A tryptophan in a loop, with its broad aromatic ring, is the most distinctive residue of this site on the secondary thiamine-phosphate synthase enzyme from Candidatus Gottesmanbacteria. The binder is a 63-residue minibinder with two helices.

Target sequence: MQILEIPTKGYSDIVEITTAVADIVSKSKIKNGLCHLFVIGSTASLTTCENDANIFDDIREVLEKIIPYKNNWRHHKTWNDDNGAAHIRASLLGPDLTIPISNGQLILGTWQSIILIDCDTSSRNRKIAVTIIPEMK

Starting design: GLEERERNAEEKYDRTVKEAMEVVALIAKDPENSAGLIGNLERLLEKIAALAERIEELRRARQ

Structure prediction before any mutation:
Amino acid sequence: MQILEIPTKGYSDIVEITTAVADIVSKSKIKNGLCHLFVIGSTASLTTCENDANIFDDIREVLEKIIPYKNNWRHHKTWNDDNGAAHIRASLLGPDLTIPISNGQLILGTWQSIILIDCDTSSRNRKIAVTIIPEMK
Amino acid sequence: GLEERERNAEEKYDRTVKEAMEVVALIAKDPENSAGLIGNLERLLEKIAALAERIEELRRARQ
Repeated sequence: MQILEIPTKGYSDIVEITTAVADIVSKSKIKNGLCHLFVIGSTASLTTCENDANIFDDIREVLEKIIPYKNNWRHHKTWNDDNGAAHIRASLLGPDLTIPISNGQLILGTWQSIILIDCDTSSRNRKIAVTIIPEMK
Repeated sequence: GLEERERNAEEKYDRTVKEAMEVVALIAKDPENSAGLIGNLERLLEKIAALAERIEELRRARQ
């Protein structure tokens, strides 16, 4: 298991991480298996998307329409903070990915990139656990 | 419009070329441990080719 650290800006900052993950897979020398990614934190998520600034803007717009940051979320009562939207967004998007490895390469579509979404309301250094599981013979 | 679509495609092309150059630099640092990065580079080159064709189509449509 390896920890990948990514600086983020908050407010659903979207960071494309495909090359960083591909580098870890390369150095593992695993030819066939699975690459498991898990973001360590309750206010961040992982998914795949085209690496396109326009679709990133569309994602943030949809999230704000459905789960606005400026809303009276009940989570405010738990810790007296205003980041309830951050937790909800991260929970709905999900914290993990599993990507197949074949011939030493991540099996991704041509336009399919790995993205980290930092839903919290401040800059952070996000930690992603990267675990490579070799295929058994 | 067509002009905006062409500009968007050109910007994406330029960013994709920059990403590919960064991946090439990583491969060059450790060529013997680069299989995953080579796969990533191949995908980026496919994107570049598709974007070049898209830009040419948009330029023809504006003439």

At the start, the binder's second helix runs from target Ser26 and Gly104 to that tryptophan, Trp111, while its first helix meets target Thr19, Glu50, Asn51 and Asp52. Each candidate is made from the running best, initially the starting design, and compared with it. All structures and outcomes here are computed predictions, untested by experiment.

What does Gly36→Ala do in the binder's second helix?

Result: The candidate underperforms by a wide margin in silico. The glycine backbone hydrogen-bonds to target Ser26 and Gly104, whereas the alanine version has no reliably predicted placement. An extra methyl group may be hard to fit at such close range in this design.

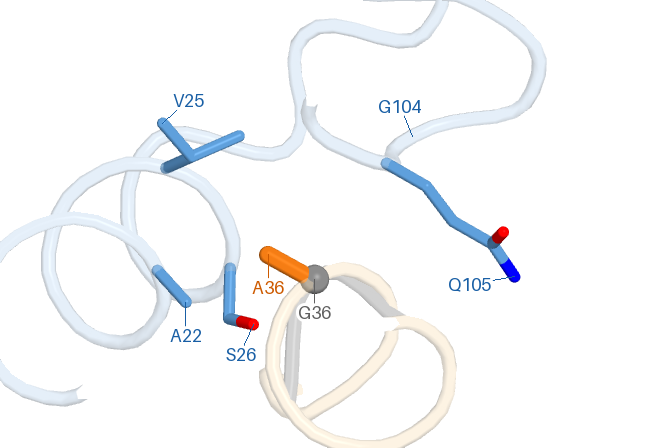
Binder Gly36→Ala overlaid on the earlier pose near target Ala22, Ser26 and Gly104, with the old side chain gray, the new one orange and target residues blue. The close-ups each come from a single predicted structure, whose polar contacts are dashed; the text counts only contacts that most of the models share.

How does Asp30→Glu fare in the binder's loop?

Result: It greatly underperforms the running best in silico. Asp30 has no lasting contact with the target, yet lengthening it leaves the complex uncertain. The contacts do not explain this.

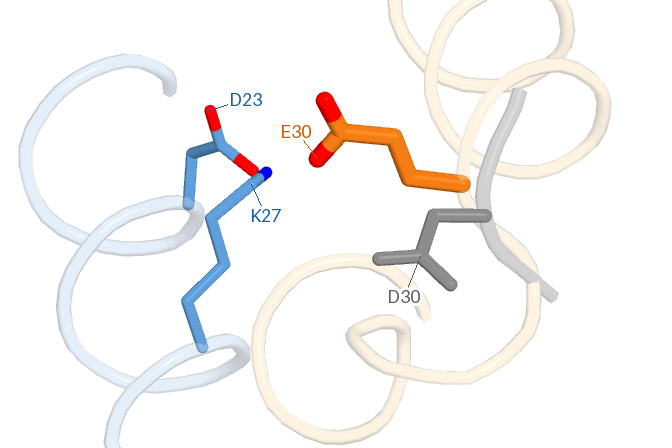
Binder Asp30→Glu overlaid on the earlier pose, with target Asp23 and Lys27.

What follows from Leu45→Gln in the binder's second helix?

Result: In silico, the edit underperforms badly. Leu45 makes no consistent target contact, and the variant cannot be placed with confidence. A polar amide in place of leucine may disturb the binder's own packing.

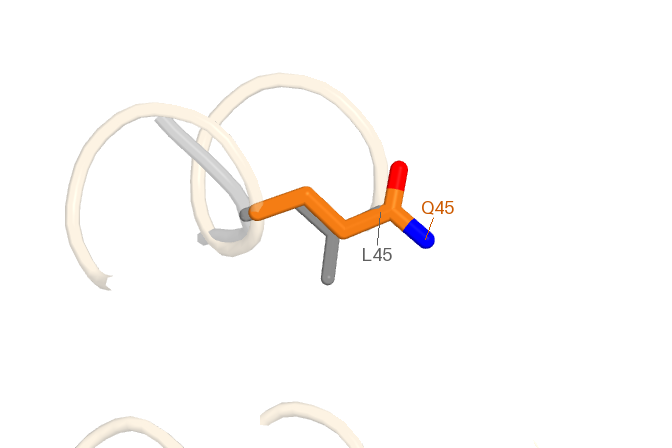
Binder Leu45→Gln overlaid on the earlier pose, with no target residue near enough to draw.

What happens with Asn33→Met in the binder's loop?

Result: This candidate underperforms in silico. Asn33 only grazes target Ser26, Lys27 and Lys29, and methionine yields no dependable pose. A hydrophobic side chain may be a poor match for that polar edge.

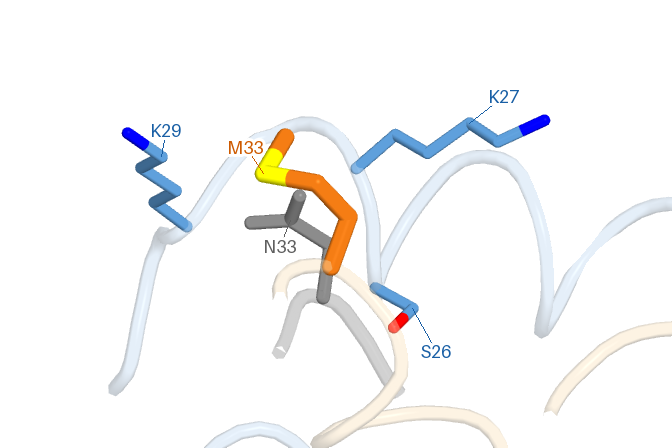
Binder Asn33→Met with target Ser26, Lys27 and Lys29.

How does the binder respond to Ser34→Glu, at the start of its second helix?

Result: It underperforms heavily in silico. Serine lightly brushes target Ser26; with glutamate, the binding arrangement is unresolved. Added bulk or charge could be responsible, but so faint a contact settles little.

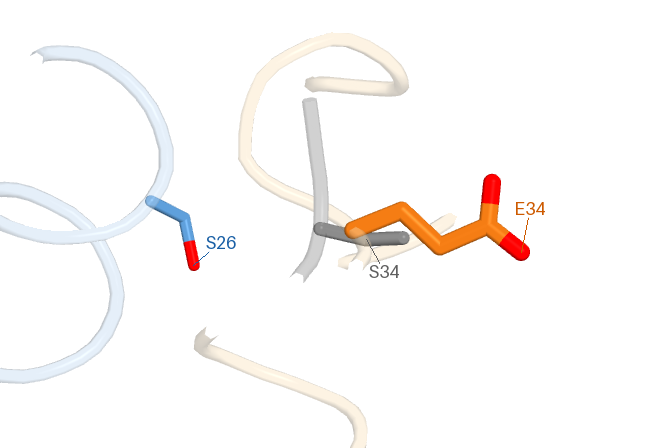
Binder Ser34→Glu overlaid on the earlier pose beside target Ser26.

What comes of Lys12→Glu in the binder's first helix?

Result: The charge reversal underperforms sharply in silico, and the starting design remains the running best. Lys12 forms salt bridges with target Glu50 and Asp52. Glutamate probably repels both acids, which would account for the lack of a trustworthy pose.

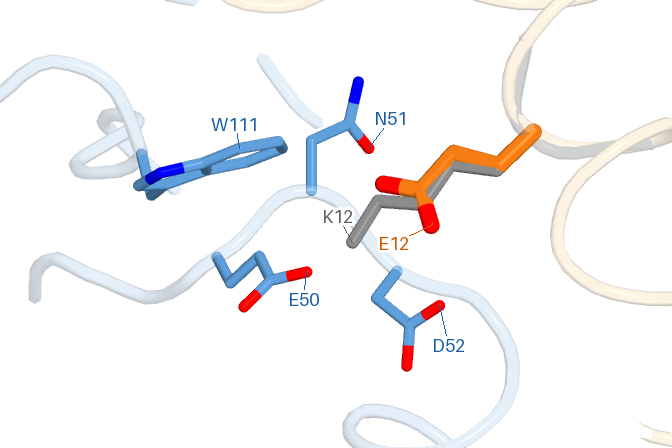
Binder Lys12→Glu overlaid on the earlier pose near target Glu50, Asn51, Asp52 and Trp111.

What about Lys12→His in the binder's first helix together with Lys47→Arg in its second?

Result: The pair outperforms in silico and becomes the running best. His12 gives up the salt bridges and only skims target Glu50, Asn51 and Trp111. Arg47 keeps lysine's packing against target Thr110 and Trp111, adding hydrogen bonds to the Thr110 backbone and to Ser113. Binder Arg43 trades its bond to that backbone for packing on Thr110.

Arginine's flat guanidinium group, with several hydrogen-bond donors, plausibly suits this loop, but neither edit can be credited separately.

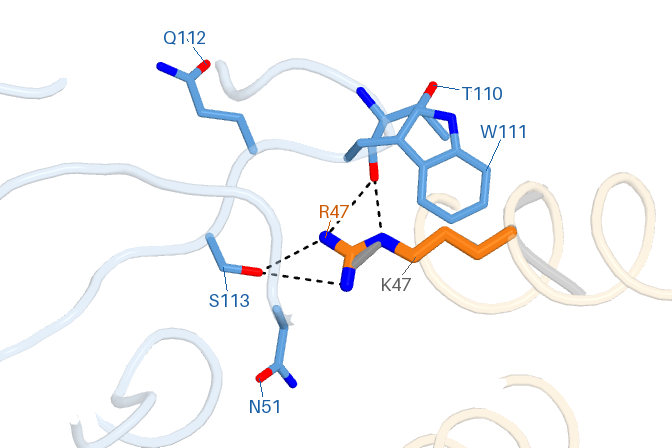
Binder Lys47→Arg with target Thr110, Trp111 and Ser113.

How does Leu26→Lys play out in the binder's first helix?

Result: In silico, it underperforms by a long way. Leu26 has only marginal contact with target Thr19, and the lysine variant finds no clear placement. The leucine may matter more to the binder's fold than to the interface.

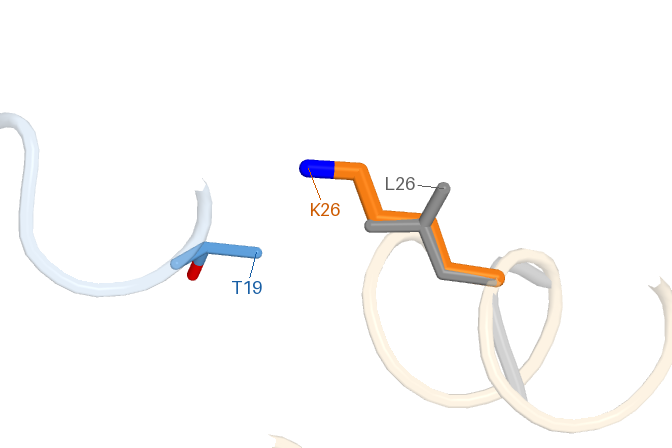
Binder Leu26→Lys overlaid on the earlier pose beside target Thr19.

What is the effect of Arg43→Tyr in the binder's second helix?

Result: Tyrosine underperforms arginine in silico. Arg43 rests against target Leu108 and Thr110. Tyr43 keeps the Leu108 packing and hydrogen-bonds to the backbones of target Leu106 and Leu108, while binder Asn33 and Asn40 gain contacts with target Lys29 and Ala22, respectively. Losing the Thr110 contact or the positive charge may outweigh these gains.

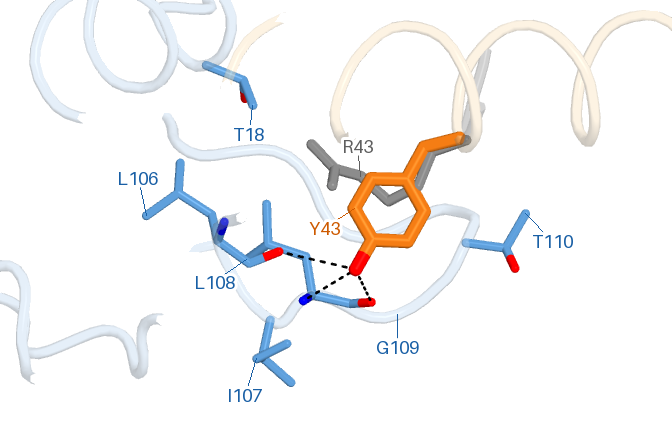
Binder Arg43→Tyr with target Leu106, Leu108 and Thr110.

Where does Glu19→Gln, in the binder's first helix, lead?

Result: The candidate outperforms in silico and is carried forward. Glu19 hydrogen-bonds to target Asn51 but lies near the like charge of target Glu16. Neutral glutamine bonds to both, probably turning a repulsion into a favorable contact with little change in shape.

Elsewhere, binder His12 gains a hydrogen bond to the target's Asn51 backbone, and binder Asn33 bonds to target Ser26 and Lys29. Backbone bonds from binder Gly36 to target Gly104 and from binder Leu37 to target Ser26 are lost.

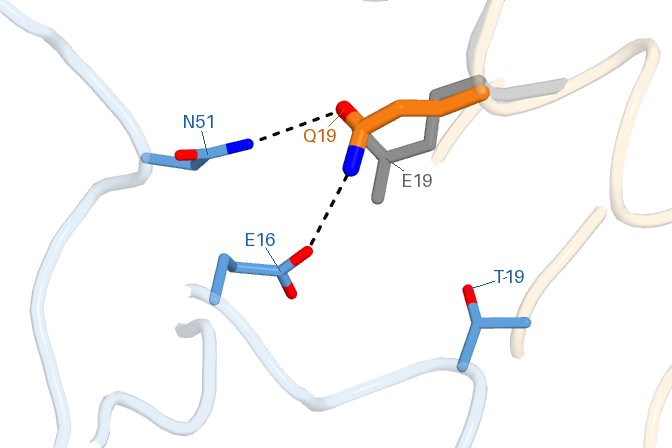
Binder Glu19→Gln with target Glu16, Thr19 and Asn51.

How does Leu37→Asn fare in the binder's second helix?

Result: It underperforms the running best in silico. Leucine lies against target Ala22 and Asp23. Asparagine hydrogen-bonds to Asp23 and, through its backbone, to target Ser26, but loses the Ala22 contact. Binder Ala35 and Gly39 also lose their backbone bonds to target Gln105. Nonpolar coverage of the target helix seems more valuable here than the new polar contacts.

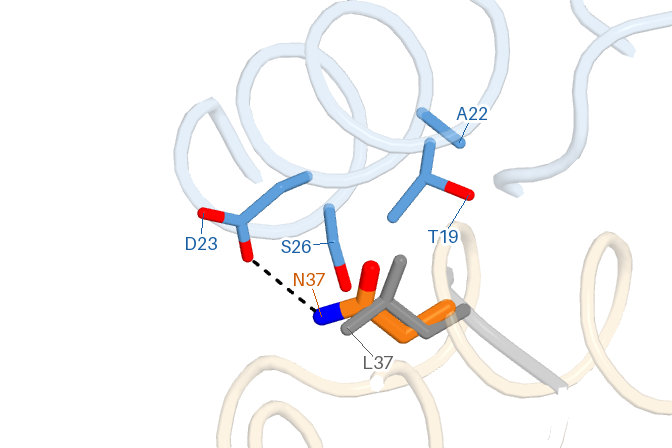
Binder Leu37→Asn with target Ala22, Asp23 and Ser26.

What does Ala50→Asp do farther along the binder's second helix?

Result: Aspartate underperforms in silico. Both residues sit against target Trp111, so the contact itself persists. The likely cost is pressing a carboxylate, which prefers water, against a largely nonpolar ring.

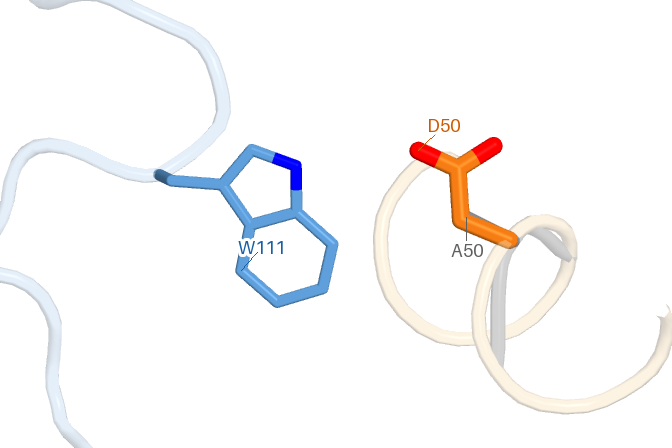
Binder Ala50→Asp beside target Trp111.

What happens with Ile38→Asn in the binder's second helix?

Result: The edit underperforms severely in silico. Ile38 scarcely reaches target Gln105, yet asparagine leaves the binder's position uncertain. Losing hydrophobic bulk may unsettle the helix pair.

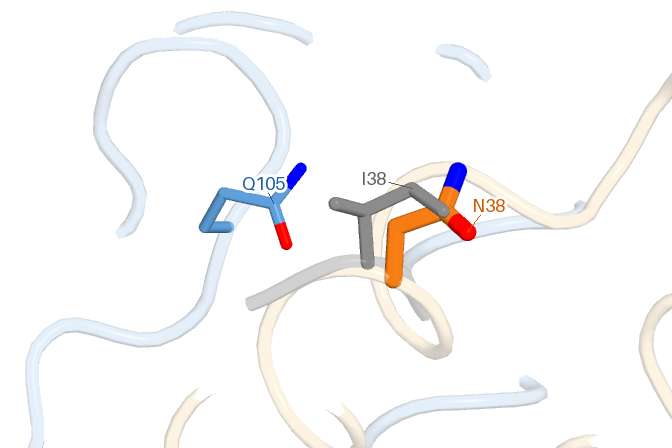
Binder Ile38→Asn overlaid on the earlier pose beside target Gln105.

What about Asn8→Ser in the binder's first helix combined with Gly36→Glu in its second?

Result: Together they greatly underperform in silico. Asn8 makes glancing contact with target Asn54, and the Gly36 backbone bonds to target Ser26; the double variant has no credible pose. Glutamate could crowd the close approach at position 36, although the two effects cannot be separated.

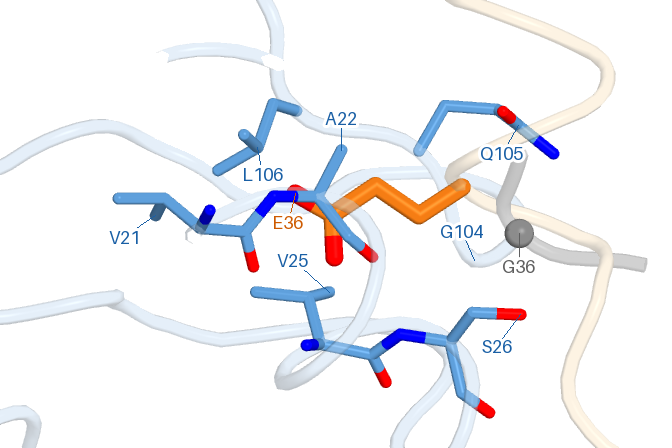
Binder Gly36→Glu overlaid on the earlier pose near target Ala22, Val25, Ser26 and Gly104.

How do Ala35→Arg and Lys47's replacement by a further edit, Arg47→Ile, fare together in the binder's second helix?

Result: This pair underperforms in silico. Arg35 adds hydrogen bonds to target Asn103 and packing against Asn103 and Gly104, but lacks alanine's backbone bond to target Ser26. Ile47 still lies against target Thr110 and Trp111, yet its side chain cannot make arginine's hydrogen bonds to Thr110 and Ser113. That loss is a plausible cause, though neither edit is tested alone.

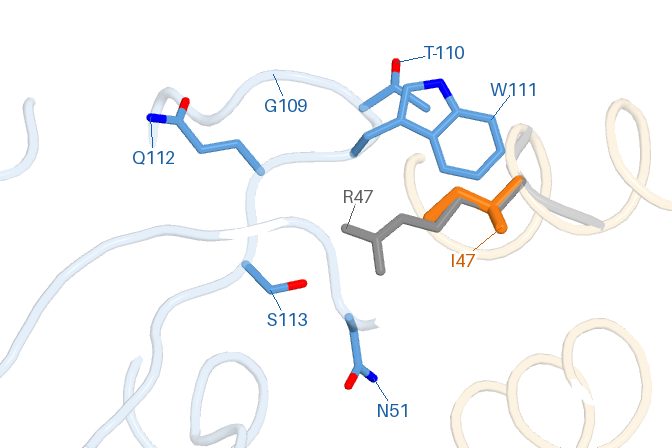
Binder Arg47→Ile with target Thr110, Trp111 and Ser113.

What comes of Ile38→Thr in the binder's second helix?

Result: In silico, threonine underperforms isoleucine. It turns a faint contact with target Gln105 into a hydrogen bond, apparently without repaying the lost hydrophobic bulk. Threonine retains a branched shape and a methyl group, which may explain why the setback is smaller than with asparagine.

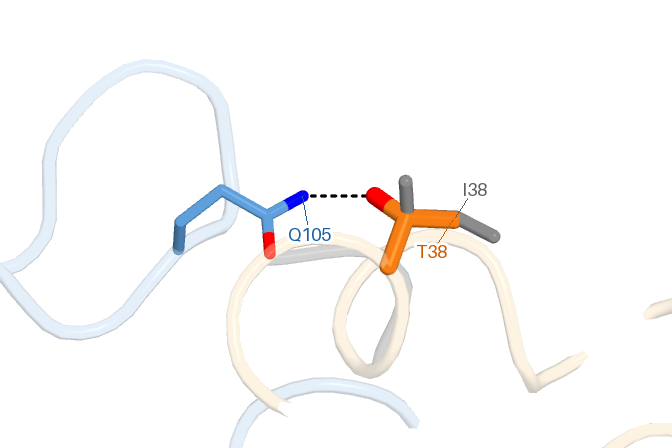
Binder Ile38→Thr beside target Gln105.

What does Gly36→Ala do in the second helix of the present running best?

Result: The candidate outperforms in silico, and the edit is kept. Ala36 retains glycine's backbone bond to target Ser26, nestles against target Ala22, Val25 and Ser26, and restores the backbone bond to target Gly104. Binder Ala35 now touches Gly104 and binder Leu37 regains its bond to Ser26. Binder Asn33 loses its bonds to target Ser26 and Lys29, as does Ala35 to target Gln105.

The methyl group appears to fill a small space. The same edit underperforms badly in the starting design, so its value depends on some combination of binder His12, Gln19 and Arg47. These may seat the helix differently, though the contacts do not establish how.

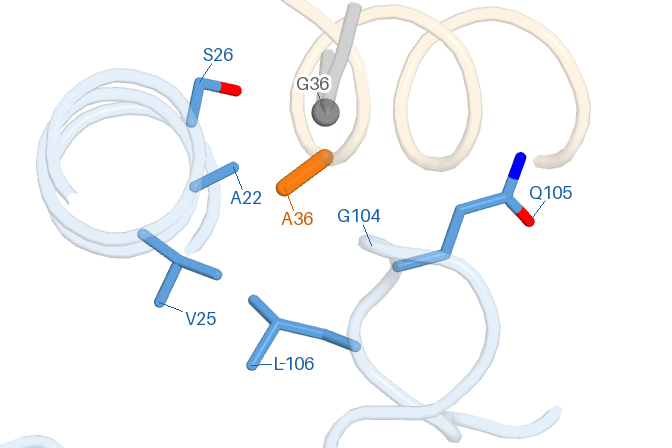
Binder Gly36→Ala with target Ala22, Val25, Ser26 and Gly104.

The overall best carries Lys12→His, Glu19→Gln, Gly36→Ala and Lys47→Arg. It far outperforms the starting design in silico, and its interface is predicted with confidence.

Final design: GLEERERNAEEHYDRTVKQAMEVVALIAKDPENSAALIGNLERLLERIAALAERIEELRRARQ

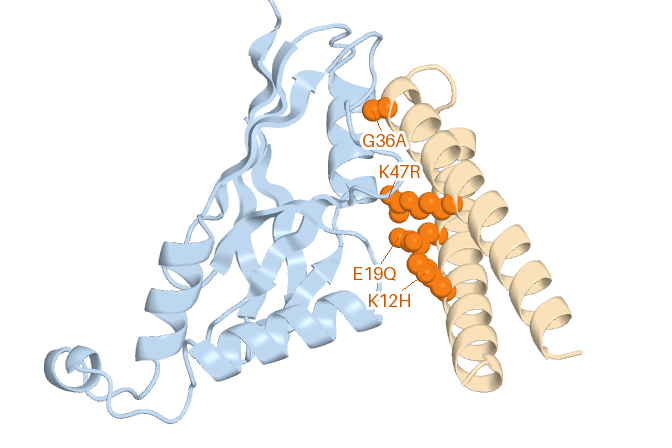
The whole final complex, with the target pale blue, the binder pale orange and the side chains that differ from the start as orange spheres.

At the target's Trp111 loop, the predictions favor packing combined with hydrogen bonds. Binder Arg47 provides both, reaching target Thr110, Trp111 and Ser113, although its benefit is seen only alongside His12. Binder position 43 favors arginine over tyrosine against target Leu108 and Thr110, and position 50 favors small, nonpolar alanine over aspartate.

Along the target helix bearing Ala22 and Ser26, the predictions favor leucine at binder position 37 and a very small residue at 36, with alanine preferred once the other retained edits are present. Near target Glu16 and Asn51, they favor a neutral amide at binder position 19. Binder Val23 and Asn40 also contact target Thr19, and binder Glu46 bonds to target Thr110, but alternatives there are untested.

The predictions disfavor acids at binder positions 12 and 19, which face target acids, and polar replacements for binder Leu26, Ile38 and Leu45, even though these make little or no target contact. They also favor keeping Asp30, Asn33 and Ser34 around the binder's loop over the larger residues tried, and they do not reward an extra hydrogen bond bought by giving up a hydrophobic side chain at position 37 or 38.